User: The target is a bifunctional hydroxymethylpyrimidine kinase/phosphomethylpyrimidine kinase from an unclassified Burkholderia, possibly just one domain: MPSNAPPIVLTFGLSDPTGGSGLQADLMTLASMGCHGVSVLTGYTVRDSAACDEVTGLDPDVVAAQARMLLEDMPVAAFKIGAATRAEVVSAIAEVVADYDGVPLVLAPDFTLDDEHVLDRKST

The starting nanobody is: DVQLVESGGGLVQAGGSLGLSCAASGTISSTAVAGWYRQAPGKQREMVATSFTETNLAYADSAKGRFTISRDNAKNTVYLQMNSLKPEDTAVYYCNYLQRGSSGSAVDYWGQGTQVTVSS

Backbone model:
Amino acid sequence: MPSNAPPIVLTFGLSDPTGGSGLQADLMTLASMGCHGVSVLTGYTVRDSAACDEVTGLDPDVVAAQARMLLEDMPVAAFKIGAATRAEVVSAIAEVVADYDGVPLVLAPDFTLDDEHVLDRKST
Amino acid sequence: DVQLVESGGGLVQAGGSLGLSCAASGTISSTAVAGWYRQAPGKQREMVATSFTETNLAYADSAKGRFTISRDNAKNTVYLQMNSLKPEDTAVYYCNYLQRGSSGSAVDYWGQGTQVTVSS
């Protein structure tokens, strides 16, 4: 717990195995900003750089459990929520975040609660 | 069972201010996620501001520093204060709540929208 320890940012997101988006990109960006990124997986993709064949979402209760395990262990300074977050997962995240009042939250630039648009960003 | 009533839209000059409100009828959880979205002609609906709790608030880059979301859970009402309005803010603005339903699945509610027009 040194006074110089980097701030811990908890990021929710999909795994993108290309590293170009999702959890992998978020963690690399956080590291470049001098943050210690920790992650909560919301789902995974089967894809390459051109196309996405599959998106598999995790159970919202499993998403919440991952988050609570980290929050009970370490002093998280901020939350970040990825763009392709399903509505039931957003609701589970909101319930977790409500117990950590005062911790700021950042949304991805193209975040939406409109179910019609959540998966469209994945299938280009 | 939940209905959203938006108000406060209208015509305003560039640089002006406008306050929107959205009252929800029925039962809204204290952990429901509230938000404001907008849709300009020919564009997709986009997030403007989201309230995860009364204190955990998030904004689109286009809104930061100009718009303020707030909510009063006791009144089931979410607000959007818009300052320093620009013509590109012209859109239909929708409020939204997202919560768990009685079956445990996510249920989202949308208003019919209110027009905001910013003239030069």

Where does it sit?

Advisor: Against the target's A87–A98 helix and nearby strands. With each chain numbered sequentially, not by an antibody scheme, CDR2 places F52 between helix and strands, CDR3 rests L98, R100 and A106 on the helix, and framework Y37 meets target L113. The structures are modelled and the binding effects predicted from them, so nothing here is measured.

User: Does T55K compromise binding relative to the start?

Advisor: No, predicted binding is about the same. In CDR2, T55 hydrogen-bonds to target D101, while lysine only rests against it, suggesting the bond is dispensable. The start remains the working design.

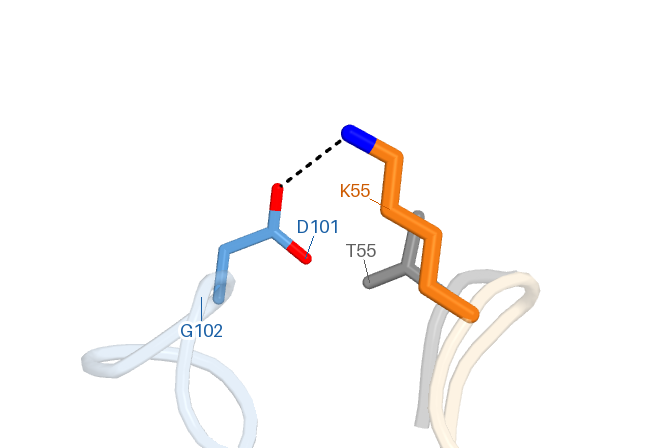
T55K beside target D101 and G102, with the old side chain gray, the new one orange and target residues blue. Here and below, any dashes link polar atoms that lie close in one sampled model; the text goes by what most predictions agree on, which may be fewer bonds.

User: Would A106L tighten or loosen the grip?

Advisor: Loosen it, the prediction says, so A106 stays. Alanine lies against target A87 and E88, and the leucine design has no reliable pose. There may be too little room for a larger side chain.

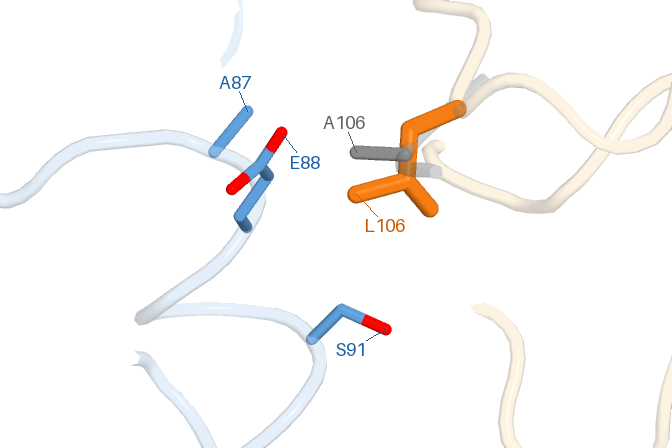
A106L with target A87, E88 and S91.

User: Does the F52L design bind less well than the working design?

Advisor: Yes, it is predicted to bind less well. F52 nestles among target I81, V90, A94, L105 and L107. Leucine cannot be placed with confidence; though also hydrophobic, it probably fills that space less fully than the ring.

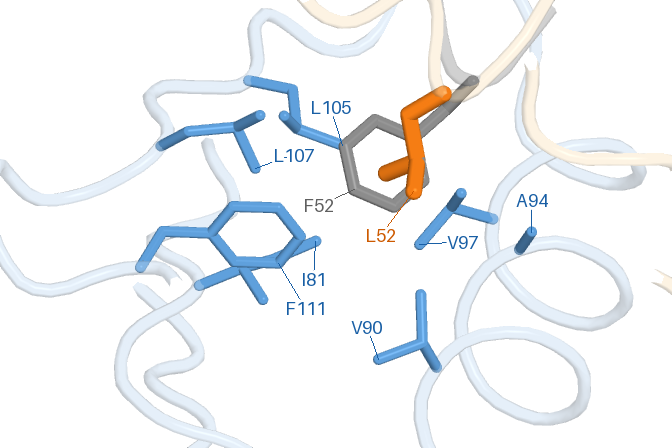
F52L among target I81, V90, A94, L105 and L107.

User: Would you keep L98R or drop it?

Advisor: Drop it; predicted binding suffers badly. L98 covers target A87, V90 and L113, whereas the arginine design finds no convincing pose. Burying a charge on this nonpolar patch is likely costly.

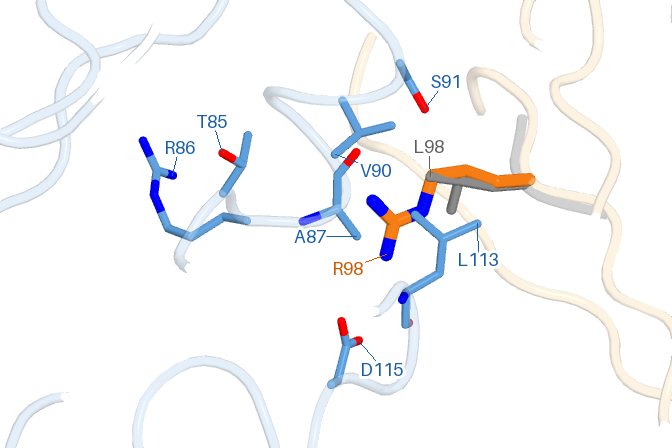
L98R overlaid on the earlier pose, near target A87, V90 and L113.

User: True or false: F52P binds less tightly than the working design.

Advisor: True, far less tightly by prediction. The ring that bridges the target's helix and strands is gone, and no dependable pose emerges. Proline offers even less surface than leucine and may also distort CDR2.

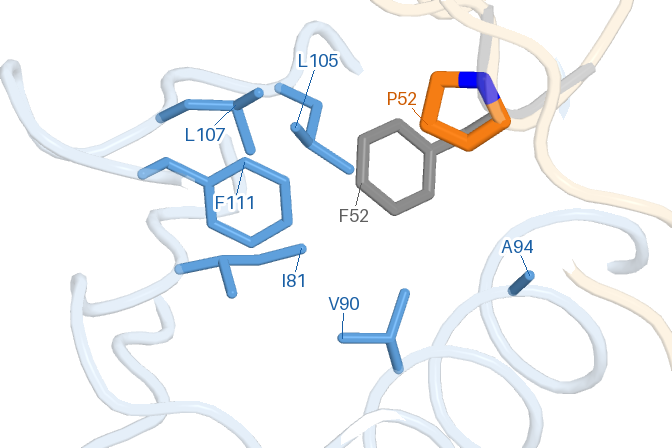
F52P overlaid on the earlier pose, among target I81, V90, A94, L105 and L107.

User: Does T50L compromise binding?

Advisor: No, it's a predicted improvement, and it joins the working design. In CDR2, threonine contacts target L107, while leucine brushes both L107 and F111. A nonpolar side chain plausibly suits these neighbours, but such light contacts don't fully explain the gain, especially as binder Y37 loses its contact with target T112 and its hydrogen bond to the L113 backbone.

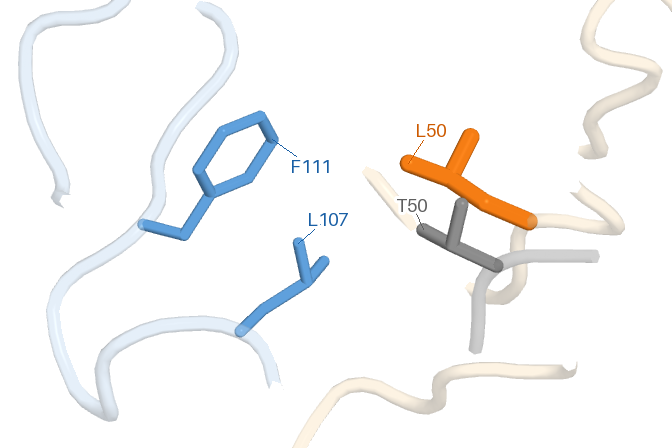
T50L with target L107 and F111.

User: Would L98P tighten or loosen the grip?

Advisor: Loosen it greatly, according to the prediction. Leucine's packing against target A87 and V90 gives way to a backbone hydrogen bond with S91. Binder N56 also loses its bond to the target's L105 backbone, and binder R100 and A106 lose their packing against target E95 and A87, respectively. The new bond apparently cannot repay those losses.

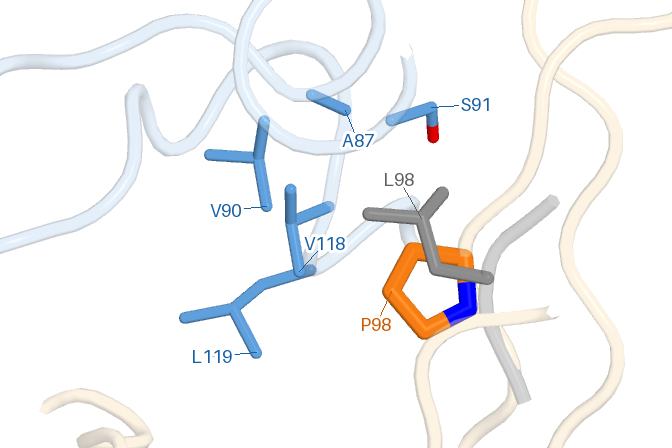
L98P with target A87, V90 and S91.

User: Does T55R bind less well than the working design?

Advisor: No, it is expected to bind about as well, and T55 stays. Arginine trades the hydrogen bond to target D101 for packing, and binder T53 gains contact with D101 too. As with lysine, a positive charge near this aspartate brings no evident benefit.

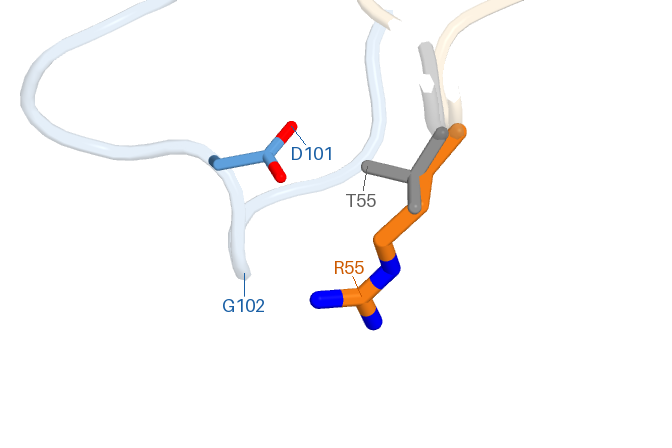
T55R beside target D101 and G102.

User: Would you keep T53D or drop it?

Advisor: Drop it; computed binding falls sharply. In CDR2, T53 leans on target A98, while the aspartate design's placement is uncertain. A carboxylate would probably shed water there with no partner to compensate.

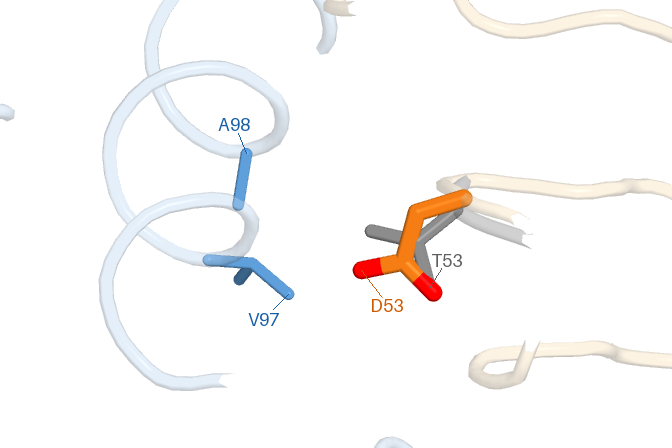
T53D overlaid on the earlier pose, beside target V97 and A98.

User: True or false: D108Q binds less tightly than the working design.

Advisor: False; it is predicted to bind more tightly, making the working design T50L/D108Q. The CDR3 aspartate grazes target L119, D120, R121 and K122, while glutamine lightly meets A87 and L113. A neutral amide may be easier to accommodate near that nonpolar patch, though the contacts are too faint to settle the reason.

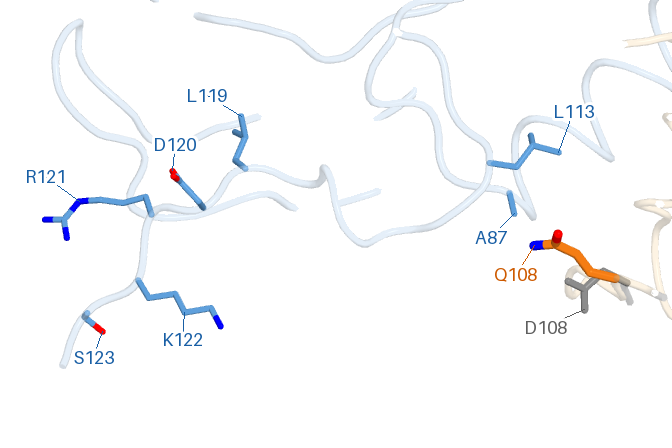
D108Q with target A87, L113 and L119 through S123.

User: Does R100F compromise binding?

Advisor: Yes, severely, in the prediction. In the working design, R100 forms salt bridges with target D61 and E95 and lies along S91, A92 and E95. The phenylalanine design has no trustworthy pose, probably because its ring cannot replace that charge pairing.

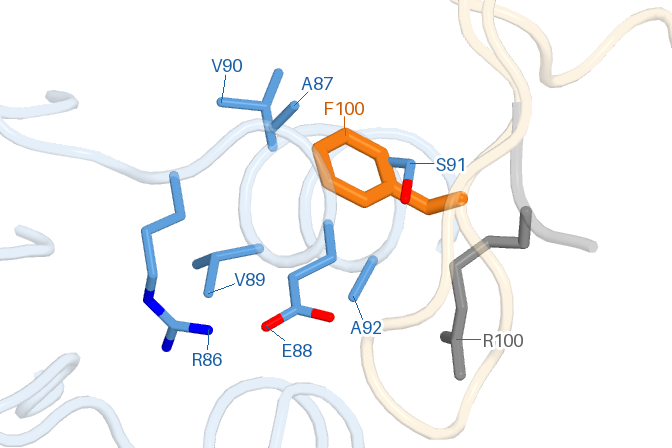
R100F overlaid on the earlier pose, along target R86 through A92.

User: Would N56P tighten or loosen the grip?

Advisor: The modelled grip is much looser. In CDR2, N56 hydrogen-bonds to the target backbone at V103 and L105 and touches P104. Proline yields no clear pose; its inability to donate hydrogen bonds and its rigidity may both contribute.

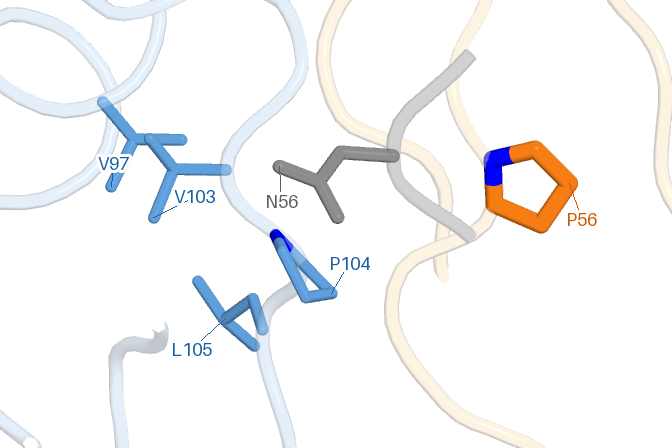
N56P overlaid on the earlier pose, near target V103, P104 and L105.

User: Does N56Q bind less well than the working design?

Advisor: No, it is predicted to bind better, so the working design becomes T50L/N56Q/D108Q. Glutamine keeps the bond to the target's V103 backbone, gives up L105 and P104, and bonds to the backbone of V97 and Y100. Both it and binder F52 now pack against target V97. The extra methylene seems to give the amide a more useful reach.

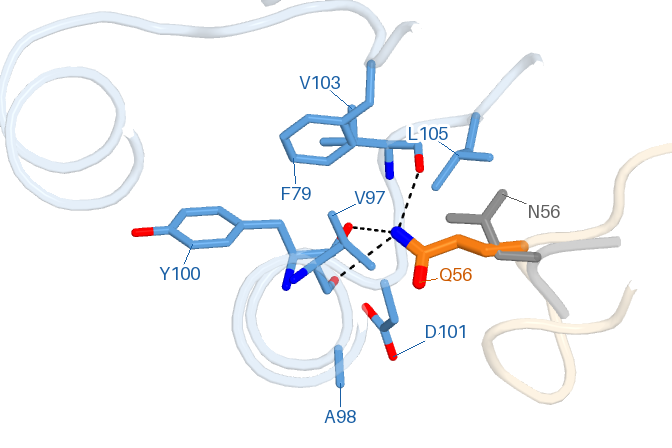
N56Q with target V97, Y100, V103 and L105.

User: Would you keep G104K or drop it?

Advisor: Either way; predicted binding hardly shifts, and G104 stays. The CDR3 glycine skims target E88, while lysine contacts D59 and P60 and forms salt bridges with D59 and D61. The cost of desolvating and ordering a flexible lysine may cancel the attraction.

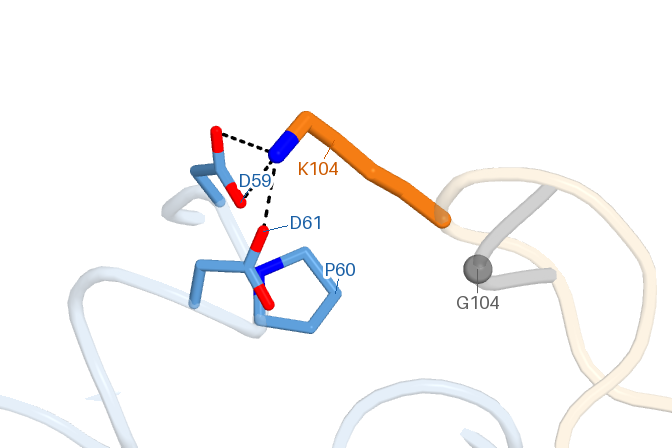
G104K with target D59, P60 and D61.

User: True or false: T31Y binds less tightly than the working design.

Advisor: False; computed binding is roughly equal, so T31 stays. In CDR1, tyrosine keeps threonine's contact with target E95 and adds A98, while binder Q108 gains a hydrogen bond to the target's L113 backbone. Why these additions bring no gain is unclear.

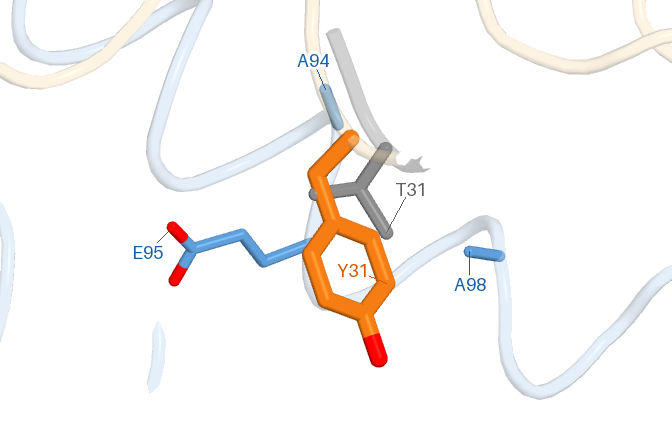
T31Y with target A94, E95 and A98.

User: Which design is best overall?

Advisor: T50L/N56Q/D108Q, which has a confidently modelled interface and is predicted to bind far better than the start: DVQLVESGGGLVQAGGSLGLSCAASGTISSTAVAGWYRQAPGKQREMVALSFTETQLAYADSAKGRFTISRDNAKNTVYLQMNSLKPEDTAVYYCNYLQRGSSGSAVQYWGQGTQVTVSS

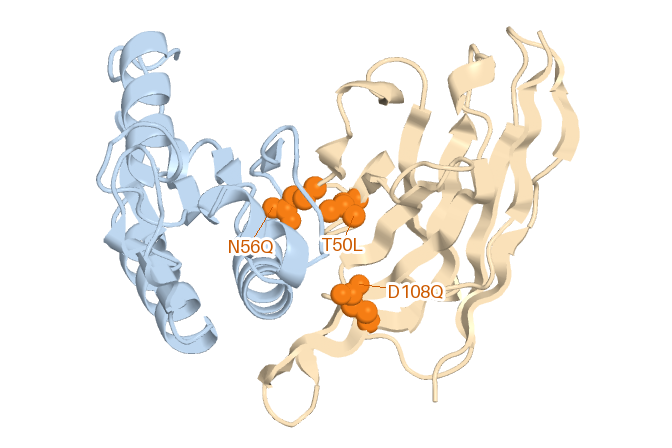
The final complex, with the target pale blue, the binder pale orange and the T50L/N56Q/D108Q side chains as orange spheres.

User: What does this target want from a binder?

Advisor: The predictions favor a hydrophobic centre: the binder's aromatic F52 between helix and strands, L98 on target A87, V90 and L113, and L50 beside target L107 and F111. Around it, they favor binder Q56 reaching the target backbone, R100 pairing with target D61 and E95, neutral Q108, and small, uncharged residues at binder positions 53 and 106.

They disfavor proline at binder positions 52, 56 and 98, arginine at 98, aspartate at 53, a smaller side chain at 52, a bulkier one at 106, and a ring in place of the charge at 100. The substitutions at 31, 55 and 104 leave predicted binding about level, so an added contact or salt bridge does not by itself make a better design.